# Nanobody recognition of a SiaC family protein

The target is a SiaC family regulatory phosphoprotein domain-containing protein from unclassified Bacteroidota, possibly just one domain of it. The site is mostly helical, with an adjoining loop, and mixes hydrophobic and charged side chains. All structures and outcomes here are computed rather than measured, so real binding may differ.

Target sequence: MKPLIIEPTFDTPEIVLDKQKGHFSFSGRSMPENPKEFFNPIIEWIDSYMKNPLNETHVIFKLEYFNTVSSRRIMEILEQFSELLNSGNKIKIDWYYEENDLDMKKAGEEFSIIVGIPIETLIVN

Starting nanobody: QVQLVESGGGSVQPGGSLRLSCVVSGYTSGIDLYGWFRQVPGKGLEWVSGIWSDGSKTYYADSVKGRFTISQDNAKNTVYLQMNSLKPEDTAMYYCAAVEFSDPTSAVDIYWGKGTQVTVSS

Predicted starting complex, target first:
Amino acid sequence: MKPLIIEPTFDTPEIVLDKQKGHFSFSGRSMPENPKEFFNPIIEWIDSYMKNPLNETHVIFKLEYFNTVSSRRIMEILEQFSELLNSGNKIKIDWYYEENDLDMKKAGEEFSIIVGIPIETLIVN
Amino acid sequence: QVQLVESGGGSVQPGGSLRLSCVVSGYTSGIDLYGWFRQVPGKGLEWVSGIWSDGSKTYYADSVKGRFTISQDNAKNTVYLQMNSLKPEDTAMYYCAAVEFSDPTSAVDIYWGKGTQVTVSS
């Protein structure tokens, strides 16, 4: 399965989805001008990954900012990964926040509730 | 502020059906997602189902897939949970929730109803 790697811009996050290396990360700022165009390849990649996932999947979110449209896409992505629990696979989701960004910490906690999966909130070093 | 009021709970025999309603009032234009959750006393809150406020997609926990259906009627500001083929393990307090995403703070806010009891027993 080919990795999906998207370079960051000021308005779009870095995406690294690499099954062979076991690396799954979303970092930076998310306010894409065309959210469907940006997120559809990501959602499609994850759909394909779910057909034959690793025994353990570790996903990292290090987002500095995201807008309302991205919040919806983040929720969809988290819901896709939550299907691993239904198949008996292990999922670990780390949600990083800057020490002074308690709203970002709260967002990770609330996503955990609304998707029904454990998300660990961690301070960025 | 958003208020949610659940109704339609009650007692049924295994295999029976119930339809839960959640009437939503207040400032609803900012709500992105509605959900149903349930809780058995002494246990954690369990997510059951979700629906985008624009109706674009629905989500279900594996334990209820094929038996429960979430829906909404935006003209009535009401979210429904149709529960069929009920099992004793579906016995719980059921809560409706509304979720608001906020741009300026990357915040997620959840508004909760007070719950309606569902009891499935022979």

Numbering runs sequentially along each chain, without antibody conventions. The site includes the target's loop residues Tyr65 to Asn67, a helical stretch bearing Thr68, Arg72 and Met75, and another bearing Lys106, Phe111 and Ile114. Every substitution is made in the binder, and each variant is compared with the working design, the best so far.

## S56H and V99M

The binder's Ser56, in CDR2, hydrogen-bonds to target Arg72, while its Val99, in CDR3, lies against target Ile114. Replacing both is predicted to weaken binding, and the variant is set aside. No reliable pose emerges. Either larger side chain might crowd its partner, but their effects cannot be separated.

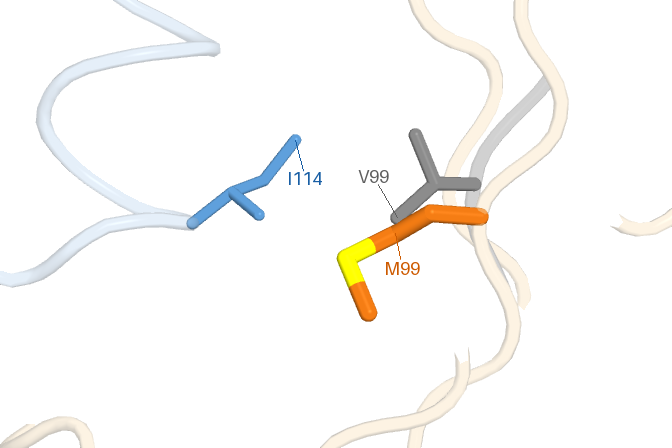
V99M near target Ile114, with the old side chain gray, the new one orange and target residues blue. Throughout, dashed lines are the polar contacts of just the one model drawn; the text goes by what most predictions agree on, which may be fewer bonds.

## Y59F

Binder Tyr59, in CDR2, rests on the target's Met75 and Glu79. Removing its hydroxyl leaves predicted binding about the same, so tyrosine stays. Phenylalanine keeps the Glu79 contact but loses Met75, suggesting that neither this lost contact nor the hydroxyl contributes much.

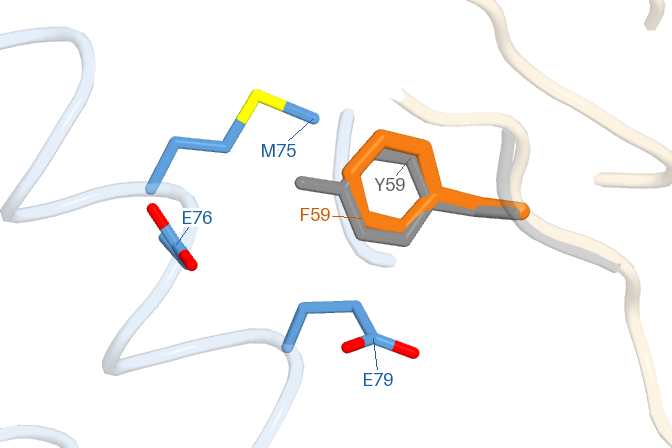
Y59F with target Met75, Glu76 and Glu79.

## Y59N, S102L and D103L

Alongside Tyr59, two CDR3 residues change. Binder Ser102 grazes target Thr68, and binder Asp103 hydrogen-bonds to Thr68 and packs against it and Asn67. The combination is predicted to destabilize the complex greatly and is dropped. Its pose is uncertain. Leucines may suit this polar patch poorly, although losing the ring at position 59 could also matter.

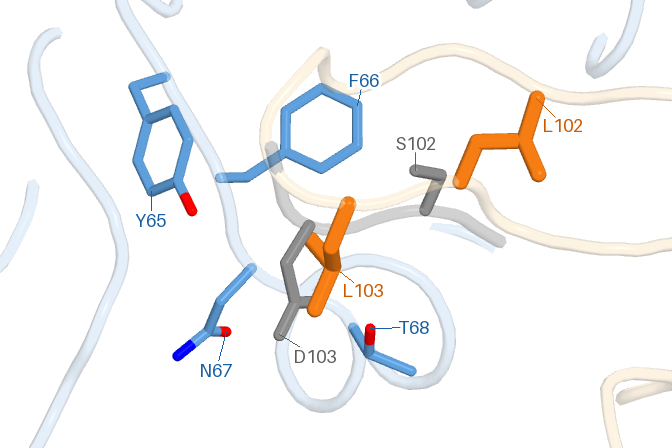
D103L and S102L beside target residues Tyr65 to Thr68.

## F101Y and D109Y

In the binder's CDR3, Phe101 touches target Ser71, Phe111 and Ile114, and Asp109 forms a salt bridge with target Lys106. With tyrosine at both positions, the nanobody is predicted to bind far worse, and neither is kept. It cannot be placed with confidence. Burying a hydroxyl at position 101 is one possible cost; added bulk at 109 is another.

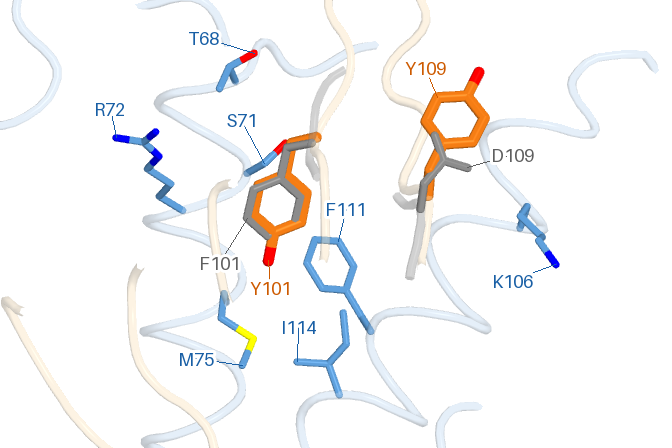
F101Y and D109Y with target residues including Ser71, Lys106, Phe111 and Ile114.

## L33T

Leu33 of the binder's CDR1 contacts target Met75. Threonine makes little difference to predicted binding, and the working design stands. The smaller residue still reaches Met75, so this contact apparently does not require leucine's shape.

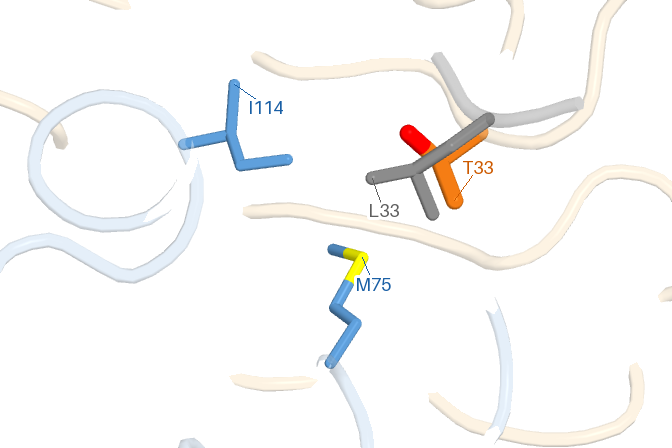
L33T with target Met75 and Ile114.

## S56T and D103N

Binder Ser56 and Asp103 hydrogen-bond to the target's Arg72 and Thr68, respectively. This pair of substitutions is predicted to be roughly neutral and is not adopted. Each new residue keeps a hydrogen bond to the same partner, though Asn103 loses the aspartate's other contacts. Target Ile114 gains packing from binder Trp47 and loses it from Phe101. A negative charge at binder position 103 seems dispensable.

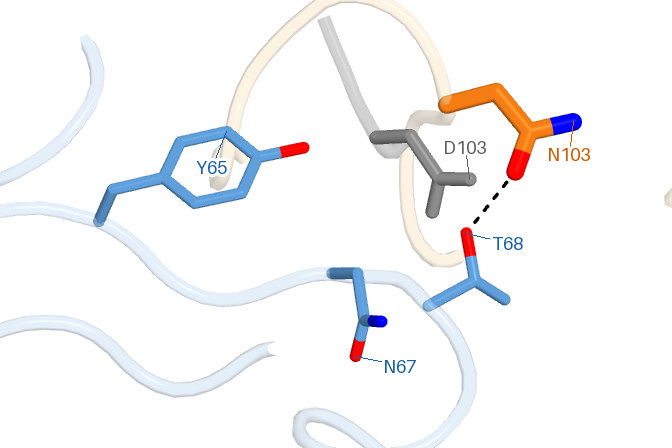
D103N with target Tyr65, Asn67 and Thr68.

## D32G

Binder Asp32, in CDR1, only brushes target Thr68. Predicted binding hardly changes when its side chain is removed, and aspartate remains. Glycine sits marginally against target Arg72, and binder Phe101 loses contact with target Ile114. The aspartate probably adds little.

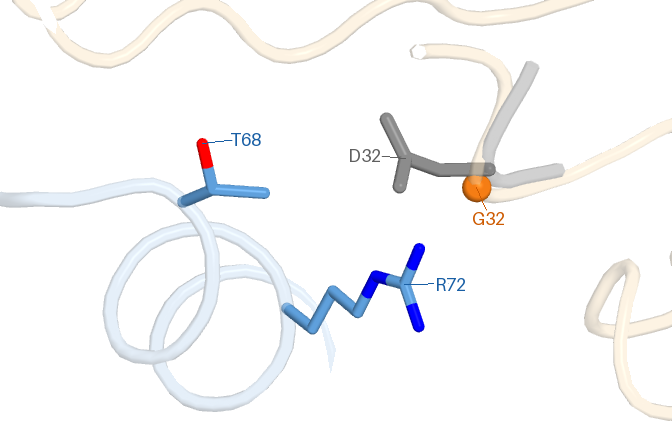
D32G with target Thr68 and Arg72.

## D109L

Here the binder's Asp109, partner of target Lys106, is replaced alone. The complex is predicted to be about as stable as before, so the working design is unchanged. Leucine makes no lasting contact with the target. The salt bridge therefore looks optional, as is common for ion pairs exposed to water. Its loss alone is unlikely to explain the F101Y and D109Y result.

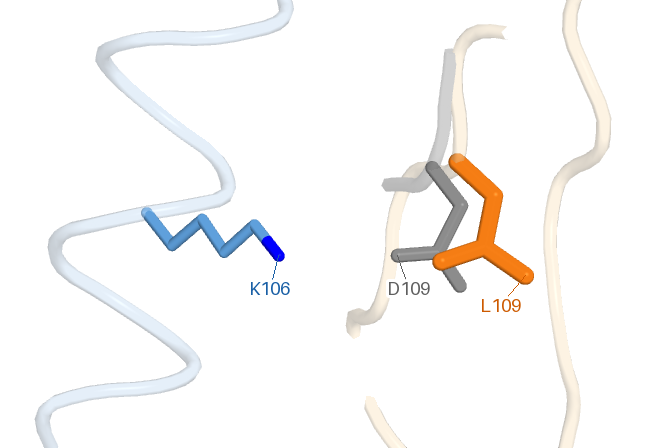
D109L near target Lys106.

## S56D

Binder Ser56 offers target Arg72 a neutral hydrogen bond. Aspartate is predicted to strengthen binding, and this variant becomes the working design. Asp56 forms a salt bridge with Arg72, which already pairs with binder Asp54. The added attraction apparently outweighs repulsion from the target's nearby Glu76.

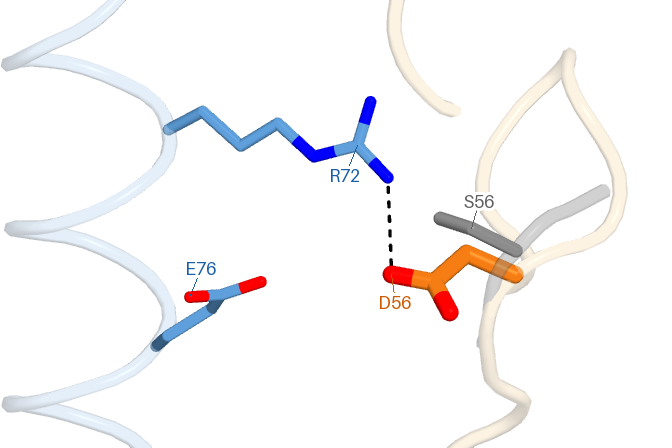
S56D with target Arg72 and Glu76.

## L33Q, W52M and T105E

Binder Leu33 contacts target Met75, the CDR2 residue Trp52 covers both Arg72 and Met75, and the CDR3 residue Thr105 lightly touches the target's Asp103. Together, the substitutions are predicted to impair binding severely and are discarded. No dependable pose is found. Losing tryptophan's broad ring or placing glutamate near an aspartate could be responsible, and Gln33 may contribute.

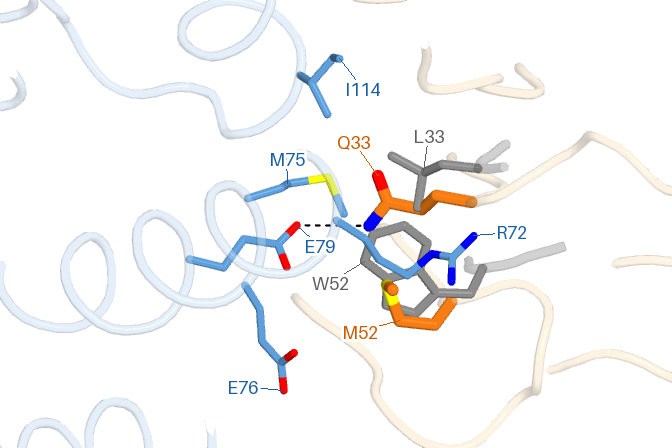
L33Q and W52M with target residues including Arg72 and Met75.

## D32H and P104E

In the working design, binder Asp32 has no persistent target contact, and Pro104 of CDR3 skims target Tyr65. Changing both is predicted to stabilize the complex, and both are carried forward.

His32 packs against target Thr68, while Glu104 remains marginal at Tyr65. Binder Phe101 shifts from the target's Phe111 and Ile114 toward Thr68, and binder Phe37 meets Ile114. Binder Asp103 loses target Asn67, and binder Asp62 approaches the like-charged target Glu83. Fuller packing around Thr68 may help, but neither substitution can be credited alone.

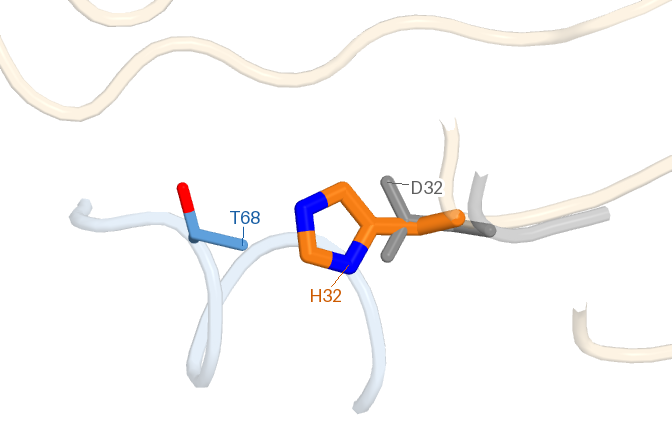
D32H beside target Thr68.

## F101G

The binder's Phe101 now lies against target Thr68, Ser71 and Arg72. Deleting its side chain is predicted to weaken binding sharply, so phenylalanine is retained. Glycine scarcely reaches Thr68, and binder Tyr59 loses target Met75. New contacts from binder His32, Ser106 and Val108, to target Met75, Met104 and Phe66 respectively, do not compensate. The ring probably fills a central space and may also steady CDR3.

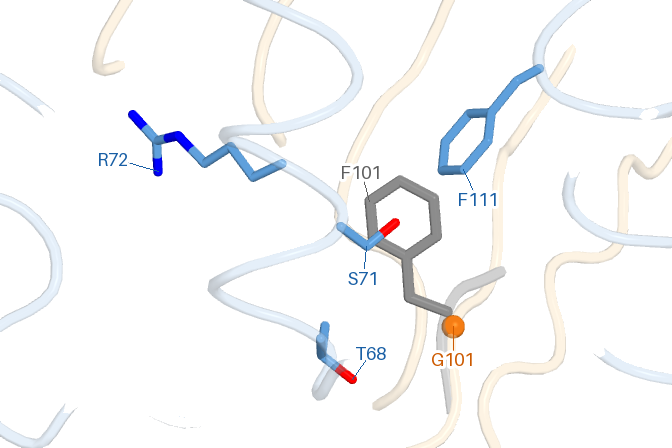
F101G with target Thr68, Ser71, Arg72 and Phe111.

## F101V, V108A and I110F

Three binder CDR3 residues change: Phe101, at target Thr68, Ser71 and Arg72; Val108, at Ala107, Glu110 and Phe111; and Ile110, at Glu110, Ile113 and Ile114. This variant is predicted to bind much worse and goes no further. Its placement is unresolved. Given F101G, losing that ring is a likely contributor, though the other substitutions may also spoil the fit.

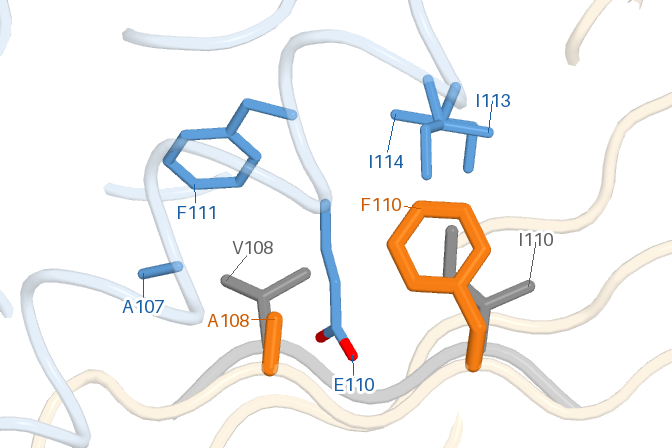
V108A and I110F with target Ala107, Glu110, Phe111, Ile113 and Ile114.

## L33Y, T105P and I110V

Binder Leu33 touches target Met75, and binder Thr105 now hydrogen-bonds to and packs against target Asp103. Binder Ile110 contacts the target's Glu110, Ile113 and Ile114. The three substitutions are predicted to improve binding and enter the working design.

Tyr33 retains Met75, Pro105 touches target Asp103 without the hydrogen bond, and Val110 gives up Ile113. Binder Phe101 regains target Phe111, while binder His32, Phe37 and Tyr59 lose target Thr68, Ile113 and Met75, respectively. These contacts do not clearly explain the gain. Proline may stiffen CDR3, but its effect is not isolated.

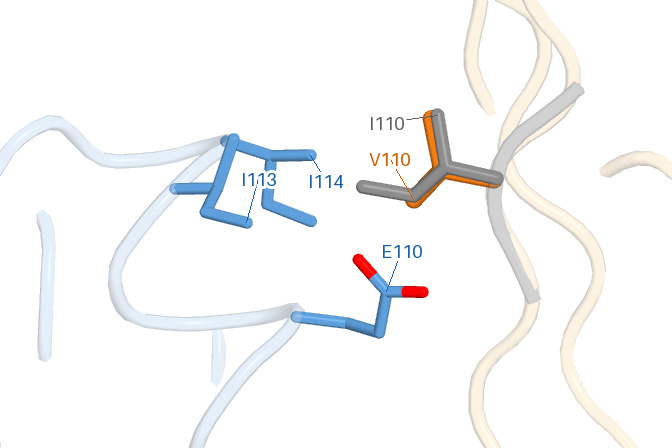
I110V with target Glu110, Ile113 and Ile114.

## S102D and D103W

Binder Ser102 sits at the fringe of target Phe66 and Thr68, and binder Asp103 packs against Asn67 and Thr68. A large loss of binding is predicted for this pair, and the working design is kept. Asp102 remains peripheral, while Trp103 preserves the packing and adds a backbone hydrogen bond with target Tyr65. The contacts do not account for the loss; loop strain or the cost of shielding Asp102 from water might.

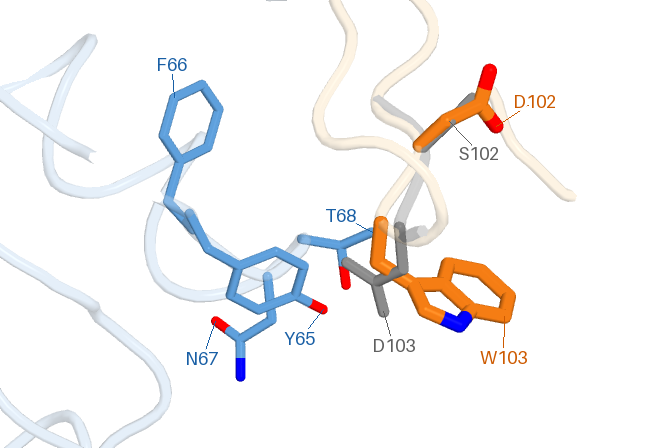
D103W and S102D beside target residues Tyr65 to Thr68.

## The resulting design

The best design overall carries D32H, L33Y, S56D, P104E, T105P and I110V. It is predicted to bind far better than the starting nanobody, with a confidently modelled interface.

Final sequence: QVQLVESGGGSVQPGGSLRLSCVVSGYTSGIHYYGWFRQVPGKGLEWVSGIWSDGDKTYYADSVKGRFTISQDNAKNTVYLQMNSLKPEDTAMYYCAAVEFSDEPSAVDVYWGKGTQVTVSS

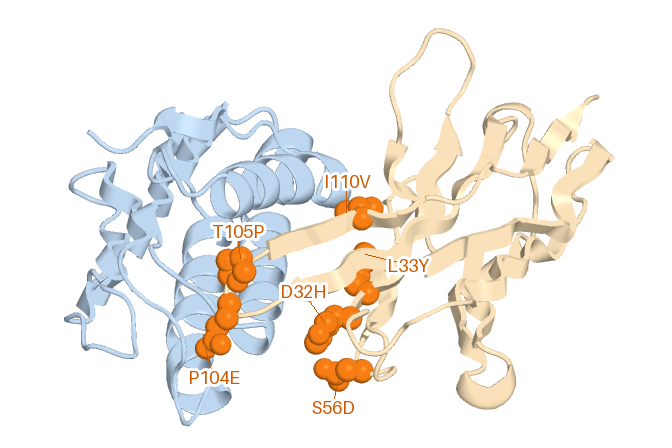
The final complex, with the target pale blue, the binder pale orange and side chains that differ from the start as orange spheres.

## What this target wants from a binder

The predictions favor acidic side chains at binder positions 54 and 56, around target Arg72, with Trp52 covering Arg72 and Met75. They also favor phenylalanine at binder position 101, against target Thr68, Ser71, Arg72 and Phe111. Single substitutions directly support Asp56 and Phe101; the case for Asp54 and Trp52 rests mainly on their contacts.

The target's surface from Ala107 to Ile114 is matched by compact valines at binder positions 99, 108 and 110, together with framework Phe37 and Trp112. At the target's loop, the predictions favor small polar residues: binder Ser106 hydrogen-bonds to the Phe66 backbone, and aspartate or asparagine serves at binder position 103. Binder position 33 accepts several shapes against target Met75, while the Tyr59 hydroxyl and the Asp109 salt bridge appear optional.

The clearest thing to avoid is removing the binder's Phe101 ring. Replacing Trp52 or putting large hydrophobic residues at binder position 103 also accompanies much weaker predicted binding, although only in combination with other substitutions.